The target was ferroxidase from Bilateria, possibly a single domain of it.

Target sequence: MFMIPVQLYEKVCGETMENLCETIEHLLEEKYPSEFDVSLSNGVLTIQLGQYGTYVINKQTPNRQIWLSSPVSGPKRYDYSNGHWVYSHDKTCLDELLSKEFSNILNQSVTIVSLPFCES

Starting binder, a 92-residue minibinder: DEEDREDIKEQLEWLLDQLKNAKKNDEDIKFVVKQIKNLVKYLFRYYGGGKGSKKIREKIRKIIERIEEKFERREDSFEFLKELLEELLKLV

Predicted complex (target, then binder):
């Protein structure tokens, strides 16, 4: 079984985690400045949404994956494919799931893009 | 859905492994706690409805109550967390 090179994984995973952290932090600070919290440390992105629970998104280097623990939809594992993080079970992208769930939780249209400059 | 249950089972098994390797590192324990809270909240909804689901859902409700009680007290809970993970694995 072939996996993407670890250097490519570290690059795209690192960019993903930083972009998600920045995007979600900006979103929450604008409307919920003291209620919710976002932190990224040691490859673990933690998004605390009070009564709605806590999202945990972490790198999984041995598998070249990003793992999601969602309080809404449960655990999911994402593989990098052609500029996207894809859930193999239903082919949905990490960005789509986060956009949908955050839009519902925050009662507003939210678009989360983890790799906005991944064009070739 | 069977694919959802496999993901849940794999996450529980992975968390149990993380807990065994944590050697009482406080940050690793906190990480496991966050993941357990997410899973029990999701499982409570996942087993919503249906006659068979009521029994499993009630067991999950009791687990949620135990988690809330223990973490209000901030007690070190390696054995507690291990017991919870094993109990959840039986339900899935």
């Amino acid at each position: 079984m072939f996996m993407i090179p670890v250097q490519l994984y570290e690059k795209v995973c690192g960019e993903t985690m930083e972009n998600l952290c920045e995007t979600i932090e900006h979103l929450l600070e604008e409307k919920y400045p003291s209620e919710f919290d976002v932190s990224l440390s040691n490859g673990v992105l933690t998004i605390q949404l009070g009564q709605y629970g806590t999202y945990v998104i972490n790198k999984q280097t041995p598998n070249r994956q990003i793992w999601l623990s969602s309080p809404v939809s449960g655990p999911k594992r994402y593989d990098y494919s052609n500029g996207h993080w894809v859930y193999s079970h239903d082919k949905t992208c990490l960005d789509e799931l986060l956009s949908k769930e955050f839009s519902n939780i925050l009662n507003q249209s939210v678009t989360i893009v983890s790799l906005p400059f991944c064009e070739s | 859905d069977e694919e959802d249950r496999e993901d849940i089972k794999e996450q529980l098994e992975w968390l149990l492994d993380q807990l065994k390797n944590a050697k009482k590192n406080d940050e690793d324990i906190k990480f496991v706690v966050k993941q357990i809270k997410n899973l029990v909240k999701y499982l409570f909804r996942y087993y919503g409805g249906g006659k068979g689901s009521k029994k499993i859902r009630e067991k999950i409700r009791k687990i949620i109550e135990r988690i809330e009680e223990k973490f209000e007290r901030r007690e070190d809970s390696f054995e507690f967390l291990k017991e919870l993970l094993e109990e959840l694995l039986k339900l899935v």

All structures and outcomes here were computed rather than measured, with each effect reflecting how a predicted interface was rated.

Trial 1, Q11T+K34I, was expected to help greatly. On the binder's first helix, T11 kept the glutamine's packing on target P75 and hydrogen bond to target R77. On the second helix, K34 had rested on target T46, whereas I34 lay against target T54 and V56. A branched hydrocarbon plausibly suited that strand surface better than a flexible, charged lysine, though the replacements were not tested separately. This design became the incumbent.

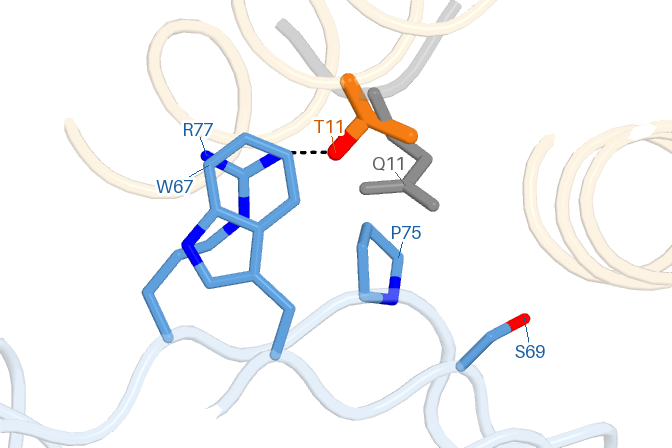
Q11T beside target W67, S69, P75 and R77, with the old side chain in gray, the new one in orange and target residues in blue. Dashes in these pictures mark polar contacts in a single prediction; the discussion ignores those that don't recur across predictions.

Trial 2, F31Y+Q35A, was expected to hurt. On the second helix, Y31 touched target V44 as phenylalanine had, but A35 no longer reached target V56 and S69. Either the vacated space or a hydroxyl near a nonpolar patch could have been responsible. The incumbent stayed.

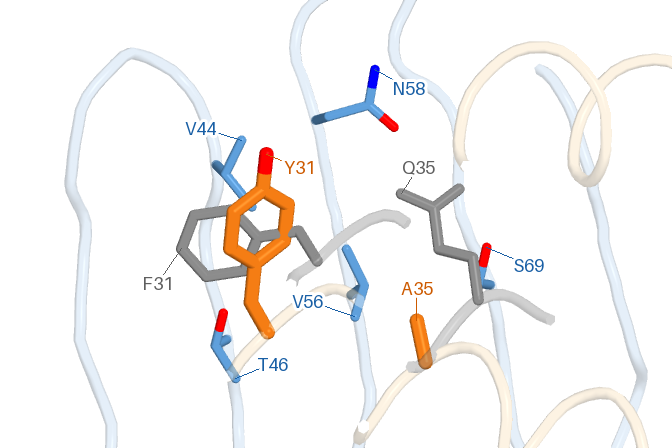
F31Y+Q35A with target V44, T46, V56, N58 and S69.

In trial 3, T11I+W14Y was expected to help. I11 gave up the hydrogen bond to target R77 but packed against target W67, P75 and R77, suggesting a site that favored nonpolar bulk. Y14 preserved tryptophan's packing on target Q60 and W67 and added a hydrogen bond to that glutamine. Elsewhere, binder D7 lost its hydrogen bond to target Y87 and formed a salt bridge with target R77, while binder K41 took over from R45 in bonding to the backbone of target P71. Both replacements were carried into the new incumbent.

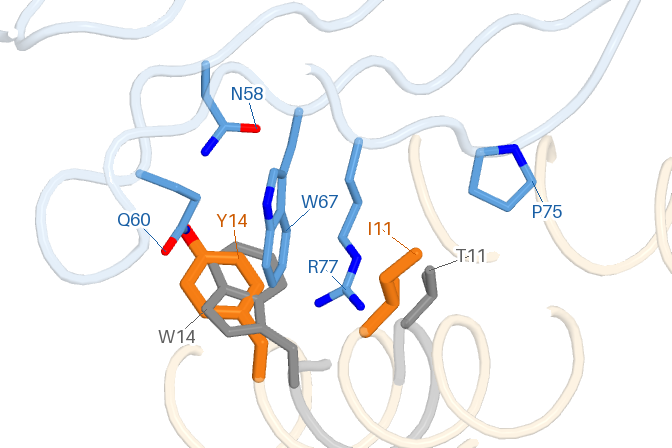
W14Y+T11I with target N58, Q60, W67, P75 and R77.

Q35W+L39I, in trial 4, was expected to make little difference. W35 extended beyond the glutamine's partners, target V56 and S69, to target W67, L68 and P75, and hydrogen-bonded to target N58. However, I39 lost the leucine's contact with target P75, as did binder I11. The large ring may simply have traded old packing for new. Neither replacement was kept.

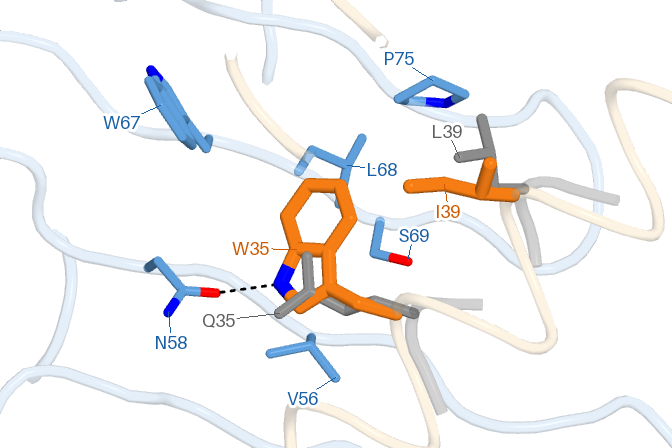
Q35W+L39I with target V56, N58, W67, L68, S69 and P75.

Trial 5 introduced D28S+Y42F, which was expected neither to help nor to hurt. Binder position 28 had no lasting contact with either side chain. F42 lay on target G74 and P75 just as tyrosine had, so the ring seemed to matter more than its hydroxyl. The incumbent was retained.

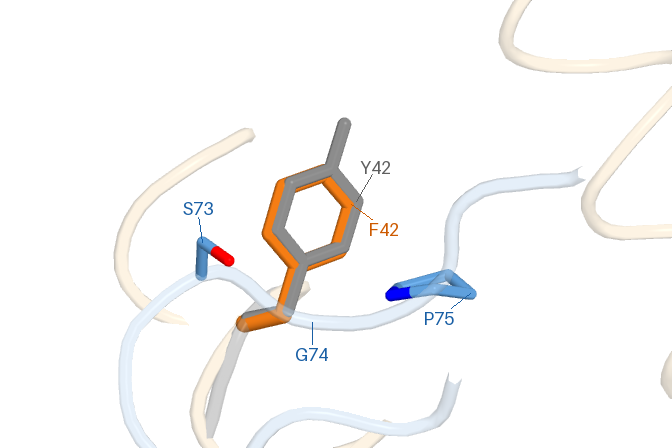
Y42F with target S73, G74 and P75.

For trial 6, E3G+I11T, the change was expected to hurt. E3 had only grazed target H89, and G3 bonded to it through the backbone. T11 recovered its hydrogen bond to target R77 but lost isoleucine's packing on target W67 and R77. The polar bond apparently did not repay that loss, although glycine may also have loosened the first helix. The pair was dropped.

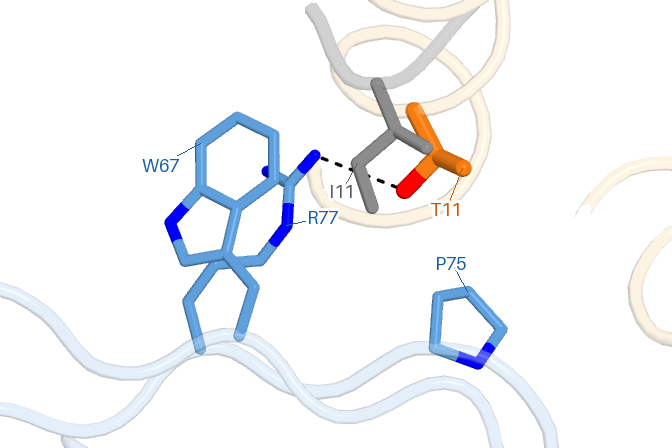
I11T with target W67, P75 and R77.

Trial 7, F31V+N38L, was also expected to hurt. F31 had covered target V44, V56 and N58, while the smaller valine only brushed the strands. Midway along the second helix, N38 had hydrogen-bonded to the backbone of target T54 and S69 and to the serine's side chain. Leucine packed on target S69 and P71 but could not make those bonds, probably leaving polar groups unsatisfied. The incumbent stood.

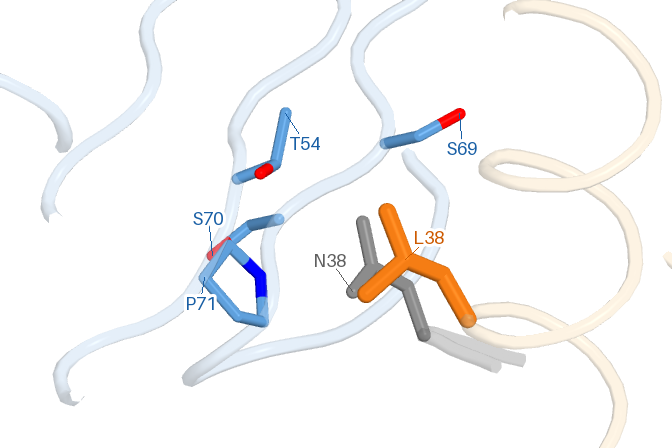
N38L with target T54, S69, S70 and P71.

With Q35I+Y42F in trial 8, no real change was expected. I35 occupied the glutamine's place on target V56 and S69, suggesting that the amide was dispensable. F42 held target G74 and P75 and also touched target S73. Binder K41 lost its bond to the target backbone without an evident penalty. Neither replacement was adopted.

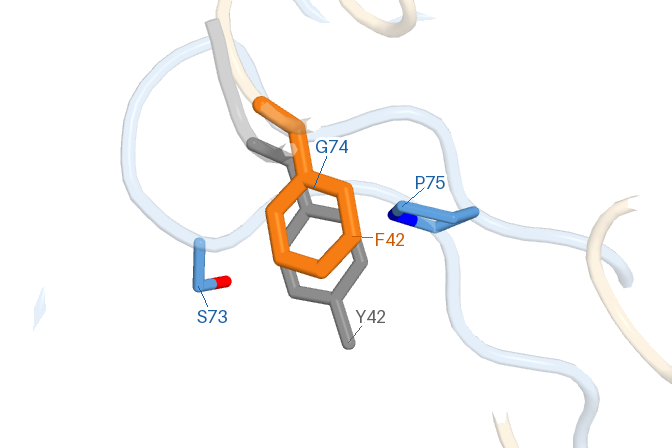
Y42F alongside target S73, G74 and P75.

Trial 9 combined F31Y+N38V and was expected to hurt badly. Y31 retained target V44 but left target V56 and N58. V38 packed on target T54 and S69 without any of asparagine's hydrogen bonds, and valine also tends to favor helices poorly. Farther away, the salt bridge from binder E10 to target R77 disappeared. The design was discarded.

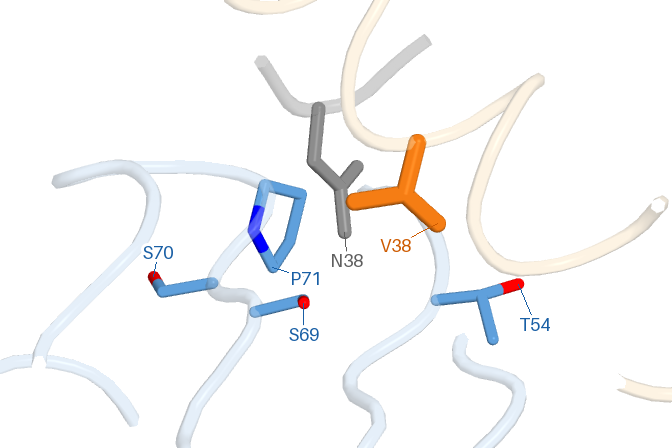
N38V with target T54, S69, S70 and P71.

I34V+N38L, in trial 10, was expected to hurt severely. Shortening binder residue 34 removed its packing on target T54 and left only a glancing contact with target V56. L38 moved onto those residues, abandoning asparagine's hydrogen bonds and its contacts with target S70 and P71. Binder L39 also came off target P75. Thinner packing and lost polar bonds probably compounded each other, and the incumbent remained.

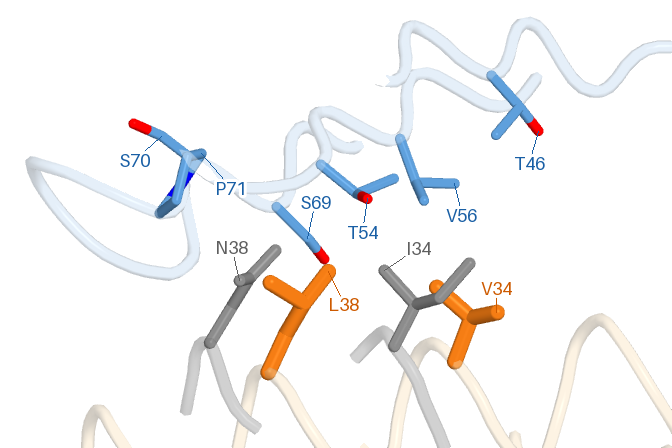
N38L+I34V with target T46, T54, V56, S69, S70 and P71.

Trial 11, Y14H+F31K, was expected to be roughly neutral. Histidine, another ring able to hydrogen-bond, reproduced tyrosine's packing on target Q60 and W67 and its bond to the glutamine. K31 kept only target V44, but binder Q18 and Q35 gained hydrogen bonds to target N58, perhaps compensating. Phenylalanine therefore did not appear indispensable at binder position 31. The incumbent was unchanged.

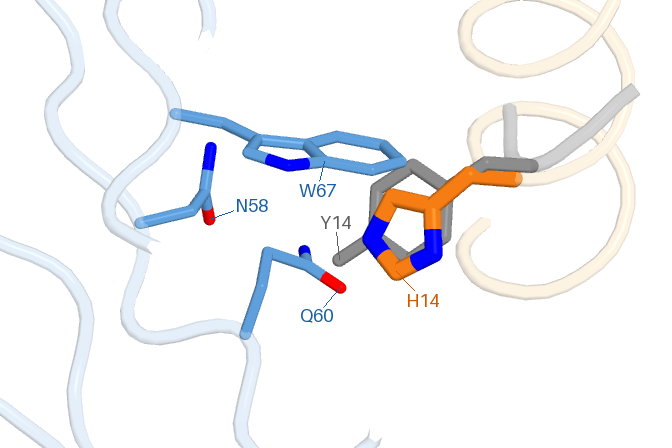
Y14H with target N58, Q60 and W67.

In trial 12, E3L+Q35N was expected to leave matters much as they were. L3 lost the glutamate's faint contact with target H89, which binder D4 picked up. The shorter N35 only skimmed target V56 and S69, and binder Y14 lost its hydrogen bond to target Q60. None of these contacts seemed decisive, and the pair was set aside.

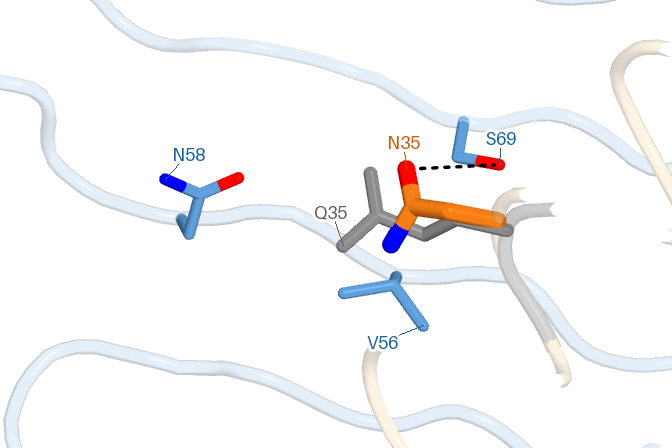
Q35N with target V56, N58 and S69.

Trial 13, I11T+Y42F, was expected to hurt considerably. T11 touched only target P75, losing the packing on target W67 and R77 with no hydrogen bond in return. F42 still lay along the target's S73 to P75 stretch, while binder F31 slipped off target V56. Because Y42F had appeared in neutral trials, I11T was the likelier cause. The incumbent was kept.

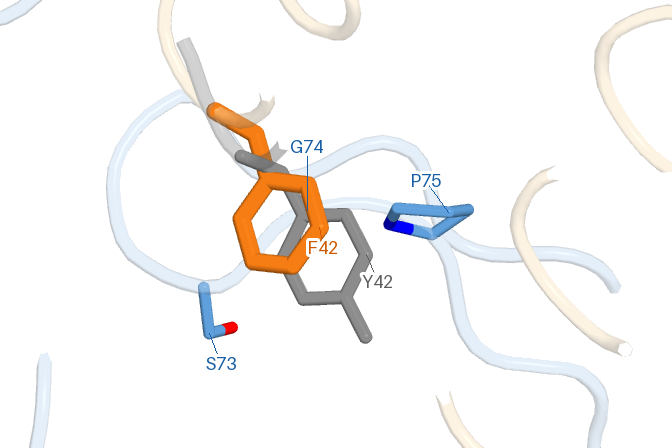
Y42F against target S73, G74 and P75.

D1P+D7N, in trial 14, was expected to hurt. Binder position 1, in the terminal loop, made no persistent contact before or after. On the first helix, N7 still packed on target R77, but a neutral hydrogen bond replaced the salt bridge. That suggested a preference for negative charge beside the arginine, though an effect of the proline could not be excluded. Neither was carried forward.

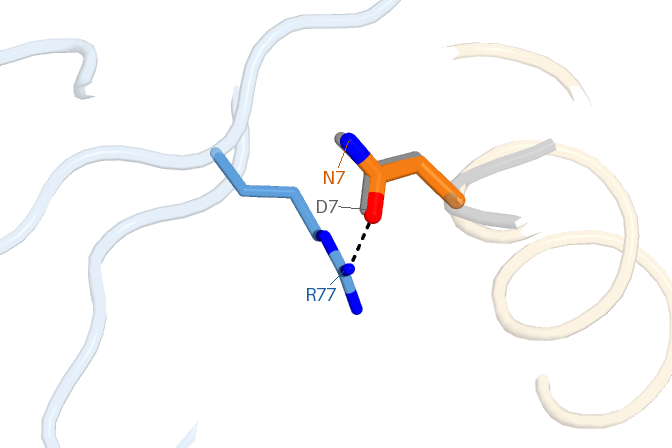
D7N with target R77.

Trial 15 brought F31M+L39N, which was expected to hurt substantially. M31 held target V56 but lost target V44 and N58. The polar N39 scarcely reached target P75, where leucine had packed. Lost contact alone did not explain the size of the drop, since K31 and I39 had also shed contacts in neutral trials. Asparagine may additionally have weakened the second helix. The incumbent stayed in place.

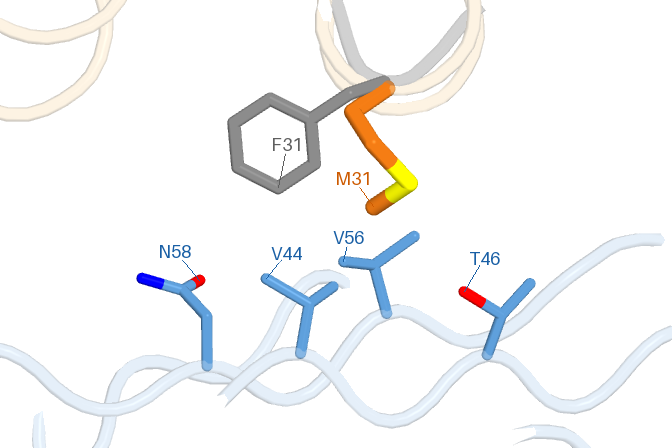
F31M with target V44, T46, V56 and N58.

In trial 16, N38S+R45M was expected to hurt heavily. The binder shifted on the target. S38 left asparagine's hydrogen-bonding site for target V44 and N58, and M45 packed on target S69 and P75 instead of bonding to the backbone of target V72. Binder Y14, F31 and I34 each lost packing. The original polar side chains had probably helped fix the helix's position. This design was rejected.

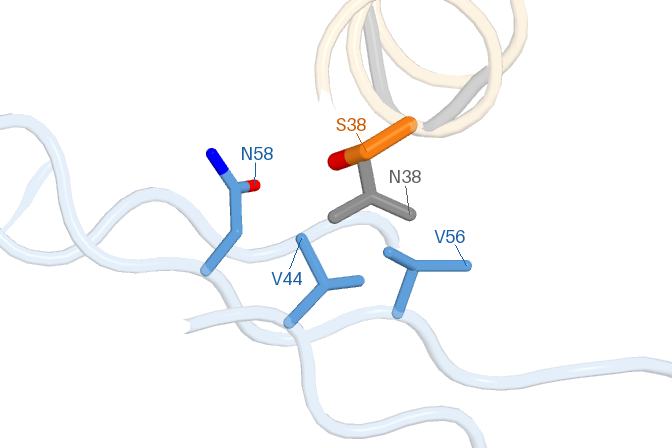
N38S with target V44, V56 and N58, with the old binder laid onto the new pose.

The best design overall was that of trial 3, carrying Q11I+W14Y+K34I relative to the start. It was expected to be far better than the starting binder, and its interface was predicted with confidence.

Final binder sequence: DEEDREDIKEILEYLLDQLKNAKKNDEDIKFVVIQIKNLVKYLFRYYGGGKGSKKIREKIRKIIERIEEKFERREDSFEFLKELLEELLKLV

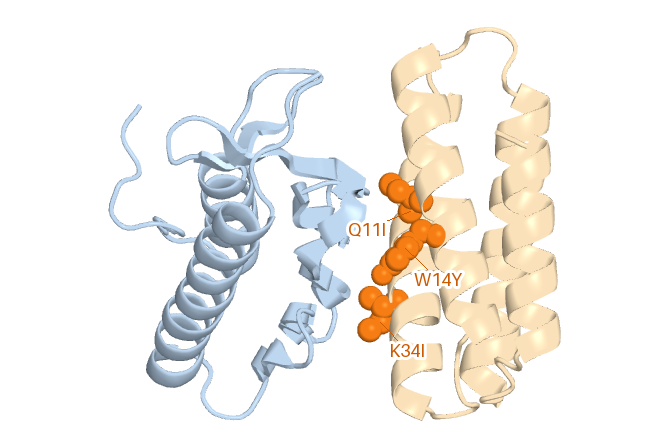
The whole final complex, with the target in pale blue, the binder in pale orange and side chains that differ from the start as orange spheres.

Overall, the predictions favored two helices combining nonpolar packing with well-placed polar groups, although paired replacements left individual contributions uncertain. On the binder's first helix, they favored isoleucine at 11 against target W67, P75 and R77, acidic residues at 7 and 10 beside that arginine, and a ring such as tyrosine or histidine at 14 against target Q60 and W67.

On the second helix, they favored isoleucine at 34 over target T54 and V56, and asparagine at 38 bonding to target T54 and S69. Every trial that replaced this asparagine was expected to hurt. The best design also had F31 on the target's strands, L39 and an aromatic residue at 42 on target P75, and K41 and R45 reaching the target's loop backbone. Binder position 35 accepted varied side chains, and positions 3 and 28 seemed to matter little. The predictions argued against threonine in place of I11, a neutral residue at 7, and nonpolar or shorter residues at 38. More tentatively, they disfavored tyrosine, valine or methionine at 31, valine at 34, alanine at 35, asparagine at 39 and methionine at 45.